# Stepwise mutation of a minibinder against a GntR family regulator

The starting design was a helical minibinder of 67 residues, set against a mostly helical surface of its target, an alphaproteobacterial GntR family transcriptional repressor for the pyruvate dehydrogenase complex. All structures and binding outcomes described here came from computation, and none from experiment.

Target sequence: MTDPVSRKREEPGTATSTVADELVRMILGHMVPGASLPSEAELAIQHGVSRVTVREAVKMVAGKGLLDLARGRRAVVKAPDAAALGEFMIYIVHSDPKGVFDLVEIRMSLEVQSAGLAAQRATGPALAAIEHTLKDMRAAQGPSAGDEDEQLFHEADVAFHQAIAMASGNRILTSLFEAMAPALKRSFFLSRRGRQIRGQNAEHTILAHQRVLDCIIAGDTPGAEAAMRVHLTDAARDMRAAINGEKWSG

Starting binder: RRSRLREFRLTRAIARYAIENNYTAEEFEEMLKEAKKLLEKGDFEELEKRFNLGKYAKRYNIFEDDE

The two are predicted to dock like this:
């Protein structure tokens, strides 16, 4: 037999976690991004706890990425984003020299599948977006061989792969790419250096991207998957060349 | 270089907006053309409002001021 009064006797830390879990269930089950939570006073009454306990529970839920907090205002349900996962992925990649190769392994699984799905599902604006990223990539090349703007080329490369993730029609693939994208900078630098060591210019890389797009336009699922796999495999080989080249330079 | 970097980032955001809201390819191209003109004029407030870029502007650093 459950005693209604017994809830008031829980330890504060346990009560905080219980209210936090209840808030998560309410948000995920019954609220939309942009909606405001009830006030702290209202929540305290609803959950049978102190306002201090509610305040701590709200902070806990905000720490999970579900709420935006603003001073003097009710907490607002946050739209899904991958910011926290992205920060974690940057940390992993930078904390271990092996991290760039671990990242390529994940890219291989996610982006090969994204390319295949894009070949089946890409809408007109998705195809146009991928085409624009290739145009941007070519525009990042300088007038002389080897004269590419590193930052512009990197931005166009990230945009190309993001556009393919969006073209896949899978929101989770799109979100996973967005989370890992900030961590790609180191991999890009190493691949660029390795490409140069292997005697290849930016046009070789651009043509690899073009082959992926051509397969997507053609609706060629196995071709798109194979072209993306080749592209990412070449990037990994370039990264290894850069690392080995540094050893011989030193 | 900053102007071109902002254009690359803007293309990324406009493409996502067009795809998520089921615009046609032709509508996407028109939106992108207009967005680039506003960016070129420095009319960032109109650009943000007109294309509902709020959640993407910060994430992609479209209006980043490096000065």
């Amino acid at each position: 037999m459950t005693d209604p009064v017994s809830r008031k006797r829980e330890e504060p830390g346990t009560a905080t976690s219980t209210v936090a879990d209840e808030l998560v269930r309410m948000i995920l089950g019954h609220m939309v991004p942009g909606a405001s939570l009830p006030s702290e006073a209202e929540l305290a009454i609803q959950h049978g706890v102190s306002r201090v306990t509610v305040r701590e529970a709200v902070k806990m839920v905000a720490g999970k990425g579900l709420l935006d907090l603003a001073r003097g205002r009710r907490a607002v349900v946050k739209a899904p984003d991958a910011a926290a996962l992205g920060e974690f992925m940057i940390y992993i990649v930078h904390s271990d020299p092996k991290g760039v190769f671990d990242l390529v392994e994940i890219r291989m699984s996610l982006e090969v599948q994204s390319a295949g799905l894009a070949a089946q599902r890409a809408t007109g604006p998705a195809l146009a977006a991928i085409e624009h990223t290739l145009k941007d990539m070519r525009a990042a090349q300088g007038p002389s061989a080897g004269d590419e703007d590193e930052q512009l080329f990197h931005e166009a490369d990230v945009a190309f792969h993001q556009a393919i993730a969006m073209a896949s029609g899978n929101r989770i693939l799109t979100s996973l790419f967005e989370a890992m994208a900030p961590a790609l900078k180191r991999s890009f630098f190493l691949s660029r250096r390795g490409r140069q060591i292997r005697g290849q210019n930016a046009e070789h890389t651009i043509l690899a991207h073009q082959r992926v797009l051509d397969c997507i336009i053609a609706g060629d699922t196995p071709g798109a998957e194979a072209a993306m796999r080749v592209h990412l495999t070449d990037a990994a080989r370039d990264m290894r060349a850069a690392i080995n080249g540094e050893k011989w330079s030193g | 270089r900053r102007s071109r970097l902002r254009e690359f980032r803007l293309t990324r955001a406009i493409a996502r907006y067009a795809i998520e809201n089921n615009y046609t390819a032709e509508e996407f191209e028109e939106m992108l053309k207009e967005a680039k003109k506003l960016l070129e004029k420095g009319d960032f407030e109109e650009l943000e409002k007109r294309f509902n870029l709020g959640k993407y502007a910060k994430r992609y650093n479209i209006f980043e001021d490096d000065e």

In the binder's first helix, Leu5 and Phe8 lay against target Leu152, while Arg9 and Arg16 formed salt bridges with target Glu155 and Glu178, respectively. The second helix covered the target surface from Gly124 to His132, and the fourth brought Arg59 and Tyr60 to target Glu178. Throughout, residues numbered up to 67 are the binder's and those with higher numbers are the target's.

## 1. Position 5

Isoleucine in place of Leu5 left computed binding essentially unchanged. Both isomers rested against target Gln151, Leu152 and Glu155, suggesting that this site on the first helix tolerated a shift in branching. Leucine was retained.

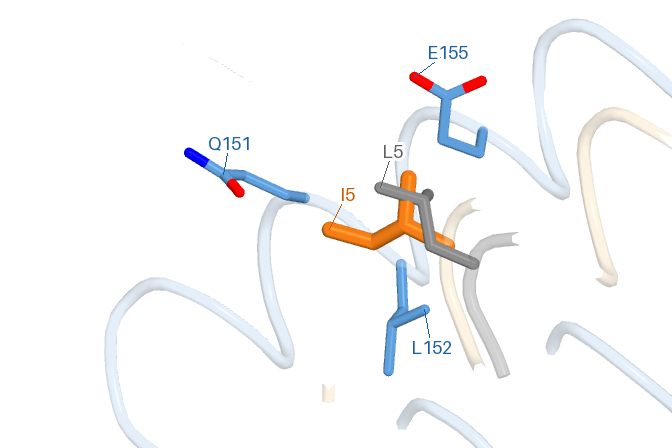
Isoleucine (orange) in place of Leu5 (gray), with target Gln151, Leu152 and Glu155 (blue). Throughout, dashed lines are the polar contacts of just the one model drawn; the description keeps to bonds found in a majority of the models.

## 2. Positions 9, 28 and 59

Lysine in place of Arg9, isoleucine in place of Phe28 and leucine in place of Arg59 were together predicted to weaken binding greatly. The arginines had paired with target Glu155 and Glu178, and Phe28 had covered Pro125, Ala128, Ala129 and His132. The mutant could not be placed reliably on the target and was discarded. Loss of the broad ring may have contributed, but this mutation was not tested alone.

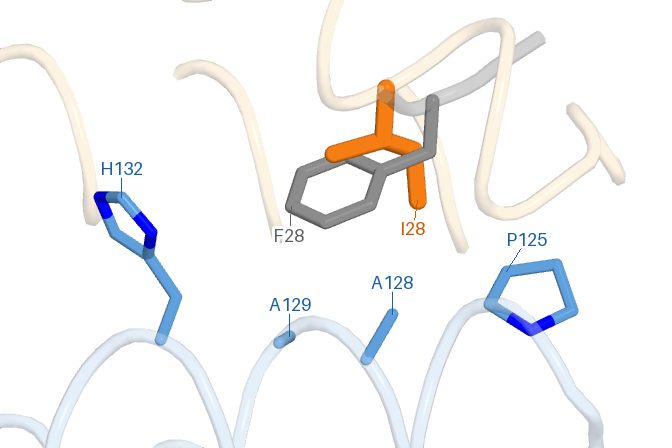
Isoleucine in place of Phe28, with target Pro125, Ala128, Ala129 and His132.

## 3. Positions 5, 8 and 29

With histidine in place of Leu5, glycine in place of Phe8 and glutamine in place of Glu29, computed binding went down sharply. Leu5 and Phe8 had shared target Leu152, and Glu29 had hydrogen-bonded to His132; the mutant yielded no trustworthy arrangement. Glycine removes a side chain and tends to destabilize helices, a plausible cause that could not be separated from the others. None of the mutations was kept.

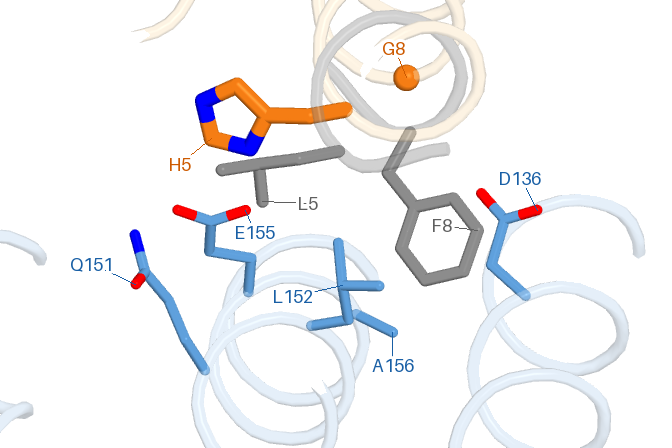
Glycine in place of Phe8 and histidine in place of Leu5, near target Asp136, Leu152 and Glu155.

## 4. Position 9

Lysine in place of Arg9, now alone, had a neutral predicted effect. Lysine touched target Glu155 without the former salt bridge, which binder Arg12 took over, perhaps in compensation. Arg4 lost its hydrogen bond to the backbone of target Ala139, and Leu5 lost contact with Gln151. The working design kept Arg9.

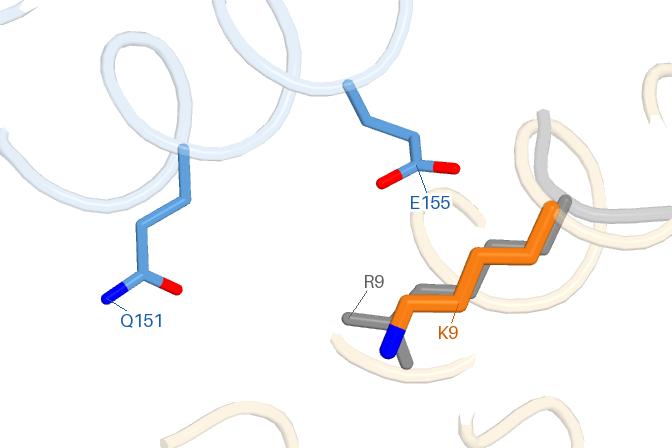
Lysine in place of Arg9, with target Gln151 and Glu155.

## 5. Position 59

Glutamine in place of Arg59 was expected to leave affinity about the same. A hydrogen bond to target Glu178 replaced the salt bridge, and contact with Asp81 disappeared. Binder Tyr60 shifted its packing from Glu178 to Gln162. A positive charge appeared dispensable here, but the mutation was not adopted.

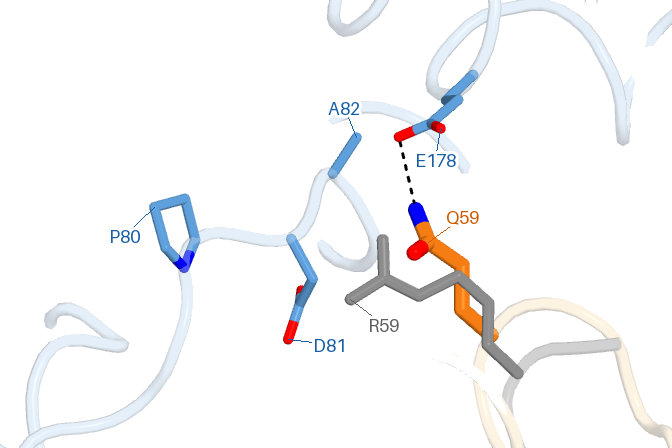
Glutamine in place of Arg59, with target Pro80, Asp81, Ala82 and Glu178.

## 6. Positions 5, 8 and 28

A variant with alanine in place of Leu5 and valine in place of both Phe8 and Phe28 underperformed severely in silico. Its position on the target was too uncertain to assign contacts. Every mutation shrank a nonpolar side chain, probably leaving too little bulk against the target surfaces around Leu152 and Pro125. The starting sequence remained the working design.

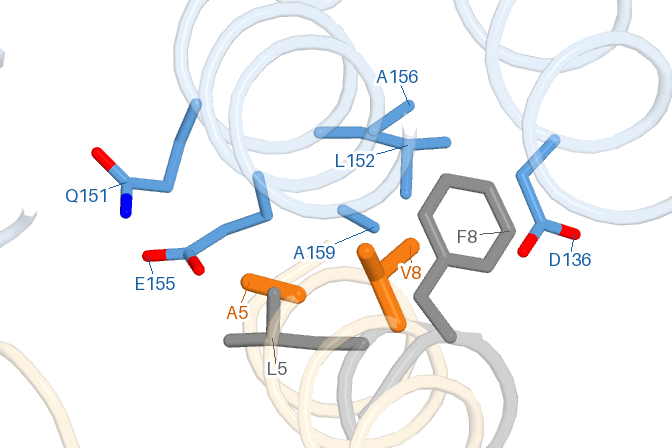
Valine in place of Phe8 and alanine in place of Leu5, near target Asp136, Leu152 and Ala156.

## 7. Position 8

Isoleucine in place of Phe8 was predicted to strengthen binding. The ring had contacted target Asp136, Leu152 and Ala156, whereas isoleucine met Asp136 and Glu155. A compact aliphatic group may have fitted more easily, although the contacts alone did not explain the gain. Ile8 entered the working design.

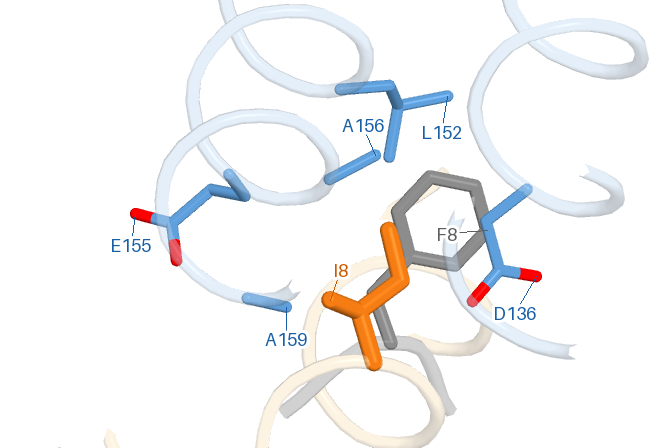
Isoleucine in place of Phe8, with target Asp136, Leu152, Glu155, Ala156 and Ala159.

## 8. Position 59

Glutamine in place of Arg59, repeated alongside Ile8, again made little difference to computed binding. Here arginine had hydrogen-bonded to the backbone of target Pro80 and paired with Glu178. Glutamine offered only a hydrogen bond to Glu178, so the extra reach and charge seemed to add little. Arg9 and Arg59 both remained in the working design.

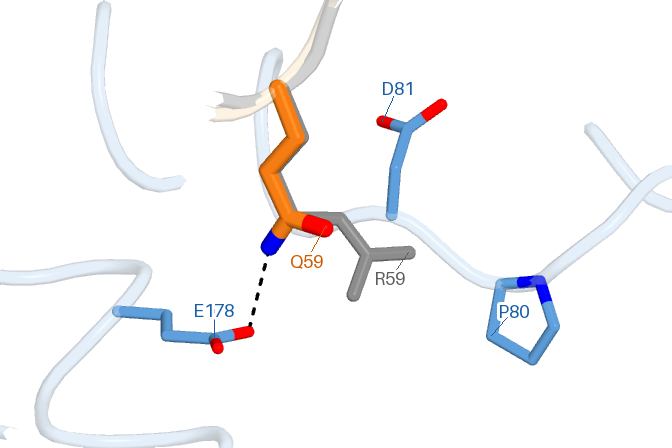
Glutamine in place of Arg59, with target Pro80, Asp81 and Glu178.

## 9. Positions 32, 60 and 67

For glutamate in place of Leu32, glutamine in place of Tyr60 and lysine in place of Glu67, the predicted effect was negative. Leucine had rested on target His132, which glutamate only grazed, and Gln60 did not reproduce the tyrosine's hydrogen bond to Glu178. Position 67 had no persistent contact in either form. The lost interactions may have outweighed a new salt bridge between binder Lys58 and target Asp81. The combination was dropped.

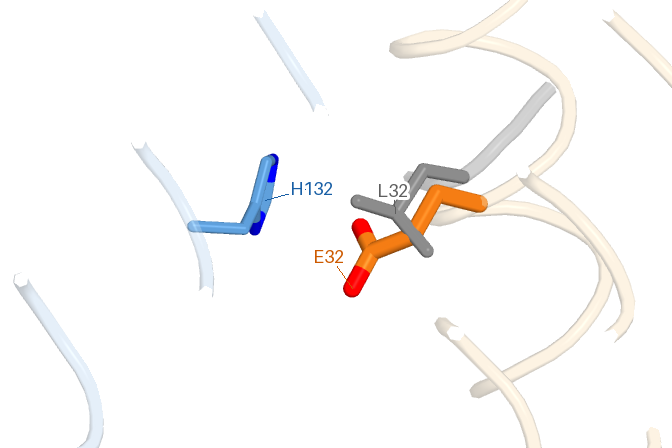
Glutamate in place of Leu32, with target His132.

## 10. Position 12

Leucine in place of Arg12 was expected to enhance affinity. In the working design, arginine had packed only against target Ala159; leucine also reached Gln162, Ala163 and Met166. This largely nonpolar patch probably suited a hydrocarbon side chain better than a charged one, which is costly to bury. Elsewhere, binder Ala18 and Tyr60 gained contact with Pro125 and Met166, respectively, as Ile19 lost both. Leu12 was carried forward.

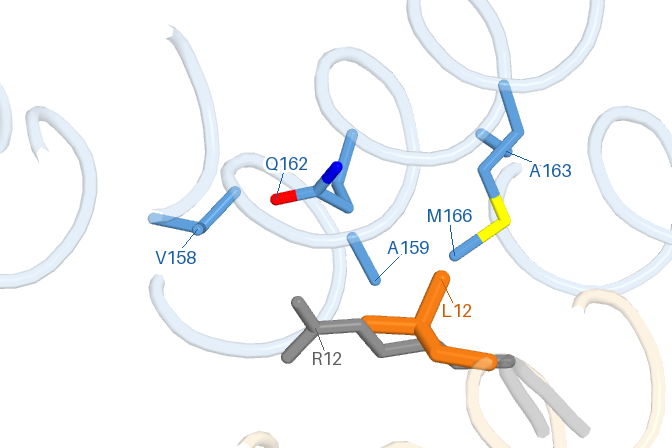
Leucine in place of Arg12, with target Val158, Ala159, Gln162, Ala163 and Met166.

## 11. Position 59

Isoleucine in place of Arg59 performed on a par with the working design in silico. It still touched target Glu178 but gave up the salt bridge and the contacts with Pro80 and Asp81. As with glutamine, the result suggested that this position was permissive. The mutation was set aside.

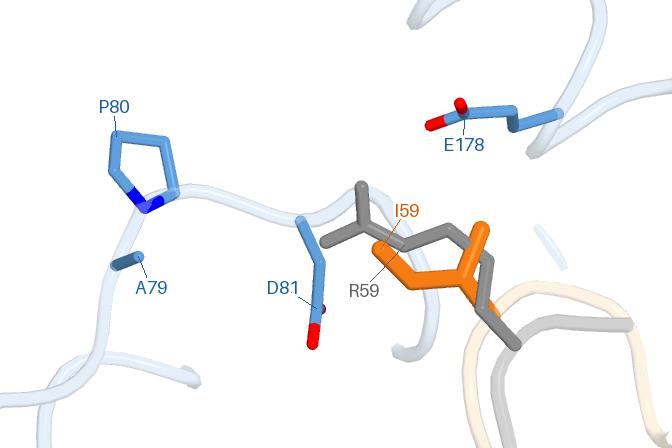
Isoleucine in place of Arg59, with target Ala79, Pro80, Asp81 and Glu178.

## 12. Position 5

With phenylalanine in place of Leu5, computed binding held steady. The ring preserved the contacts with target Gln151, Leu152 and Glu155 and extended to Glu148. The site apparently had room for a larger group, without a clear benefit from it, and Leu5 stayed.

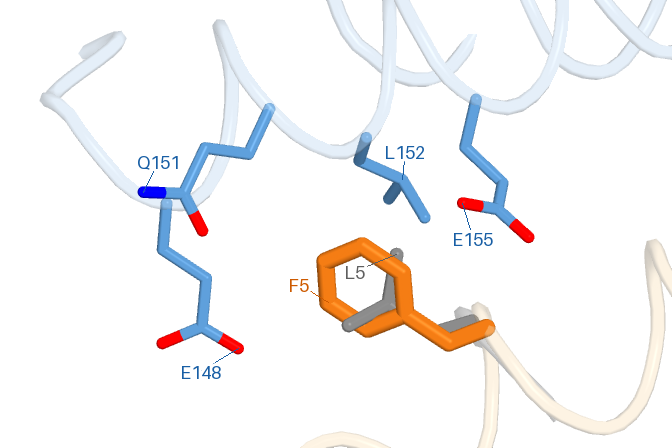
Phenylalanine in place of Leu5, with target Glu148, Gln151, Leu152 and Glu155.

## 13. Position 16

Glutamine in place of Arg16 produced no appreciable change in predicted affinity. Packing against target Met166 persisted, while Glu178 lost both this salt bridge and its hydrogen bond from binder Tyr60. A new contact between binder Thr11 and target Ala129 may have offset the losses, or those polar bonds may have mattered little. The working design was unaltered.

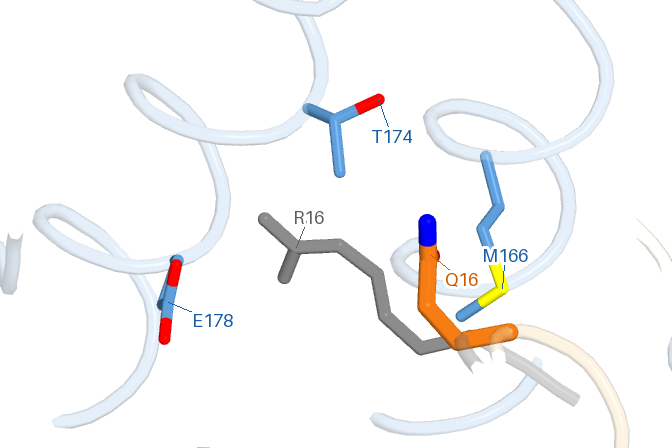
Glutamine in place of Arg16, with target Met166, Thr174 and Glu178.

## 14. Position 1

Leucine in place of Arg1 was predicted neither to strengthen nor to weaken binding. In this terminal loop, arginine had formed a salt bridge with target Glu148, whereas leucine lay against Glu148 and Leu152. Chain ends are often mobile, which could explain the indifference. Arg1 was retained.

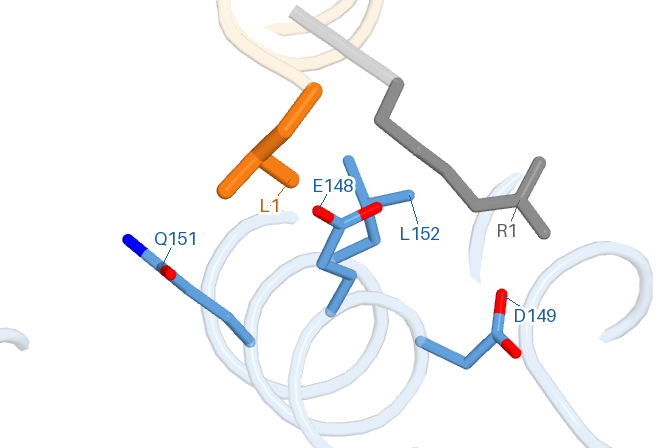
Leucine in place of Arg1, with target Glu148, Asp149, Gln151 and Leu152.

## 15. Positions 5, 16 and 61

Phenylalanine in place of Leu5, histidine in place of Arg16 and glycine in place of Asn61 together outperformed the working design in silico. Phe5 again extended to target Glu148, and His16 kept contact with Met166 without the salt bridge to Glu178. Loop position 61 made no lasting target contact before or after. Binder Thr11 and Ile19 gained packing against Ala129 and Met166, respectively, while Phe28 lost His132 and Arg59 lost its hydrogen bond to Pro80.

Phe5 alone had been neutral in step 12, and the other mutations were not isolated, so the gain could be assigned only to the combination. All three were kept.

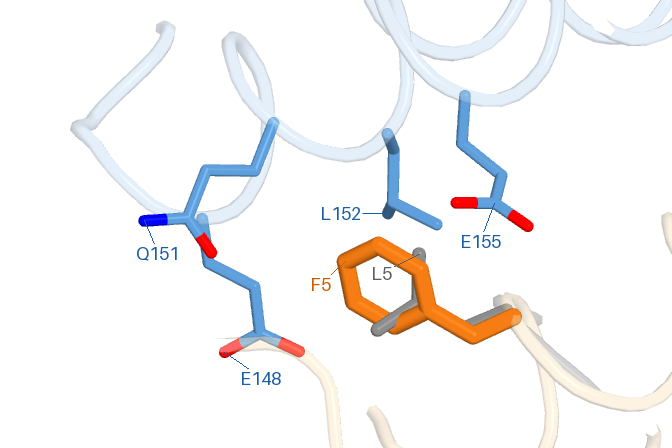
Phenylalanine in place of Leu5, beside target Glu148, Gln151, Leu152 and Glu155.

## 16. Position 24

Isoleucine in place of Thr24 was expected to reduce affinity. Both residues merely brushed target Pro125. Binder Phe28 regained His132 and Arg9 no longer sat near the like-charged target Lys185, so the contacts did not account for the decline. Threonine just before a helix often caps it with its hydroxyl, a possible role that isoleucine could not fill. Thr24 was retained.

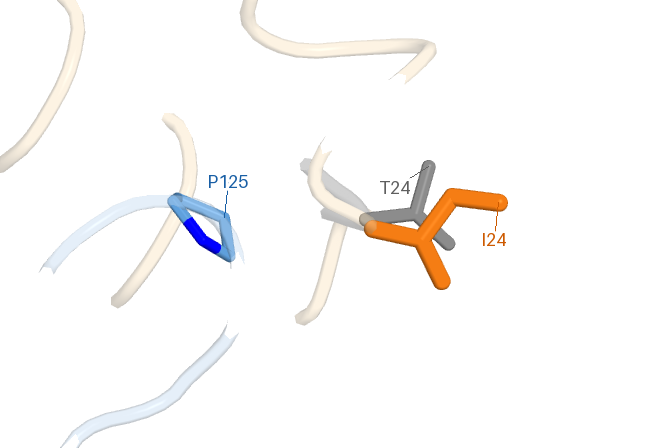
Isoleucine in place of Thr24, with target Pro125.

## Final design and target preferences

The best design came from step 15 and carried Phe5, Ile8, Leu12, His16 and Gly61. Its predicted binding was far better than that of the starting design, and its interface was modelled with confidence.

Final binder: RRSRFREIRLTLAIAHYAIENNYTAEEFEEMLKEAKKLLEKGDFEELEKRFNLGKYAKRYGIFEDDE

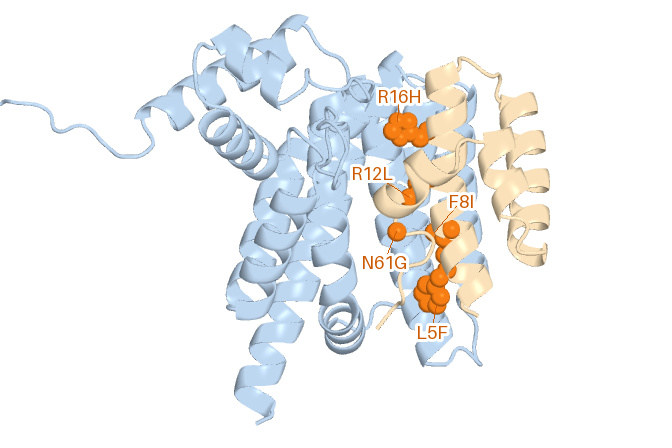
The final complex, with the target in pale blue, the binder in pale orange and side chains that differ from the start as orange spheres.

The predictions favored a nonpolar face on the binder's first helix: leucine, isoleucine or phenylalanine at position 5 against target Leu152, isoleucine over phenylalanine at position 8 near Asp136 and Ala156, and leucine over arginine at position 12 against Ala159, Ala163 and Met166. The preferences at positions 8 and 12 had the clearest support, since each came from a single mutation. On the second helix, the favored design kept aromatic Phe28 over target Pro125, Ala128 and Ala129, with hydrogen-bonding Glu29 and nonpolar Leu32 against His132. These residues, like Tyr60 on target Met166, were mutated only in combinations, so their individual requirements remained uncertain.

The salt bridges from positions 1, 9, 16 and 59 could each be given up at little predicted cost. The predictions disfavored shrinking several nonpolar interface residues at once, the combinations that removed the Phe28 ring or placed glycine at position 8, the combination carrying Glu32 and Gln60, and isoleucine in place of Thr24.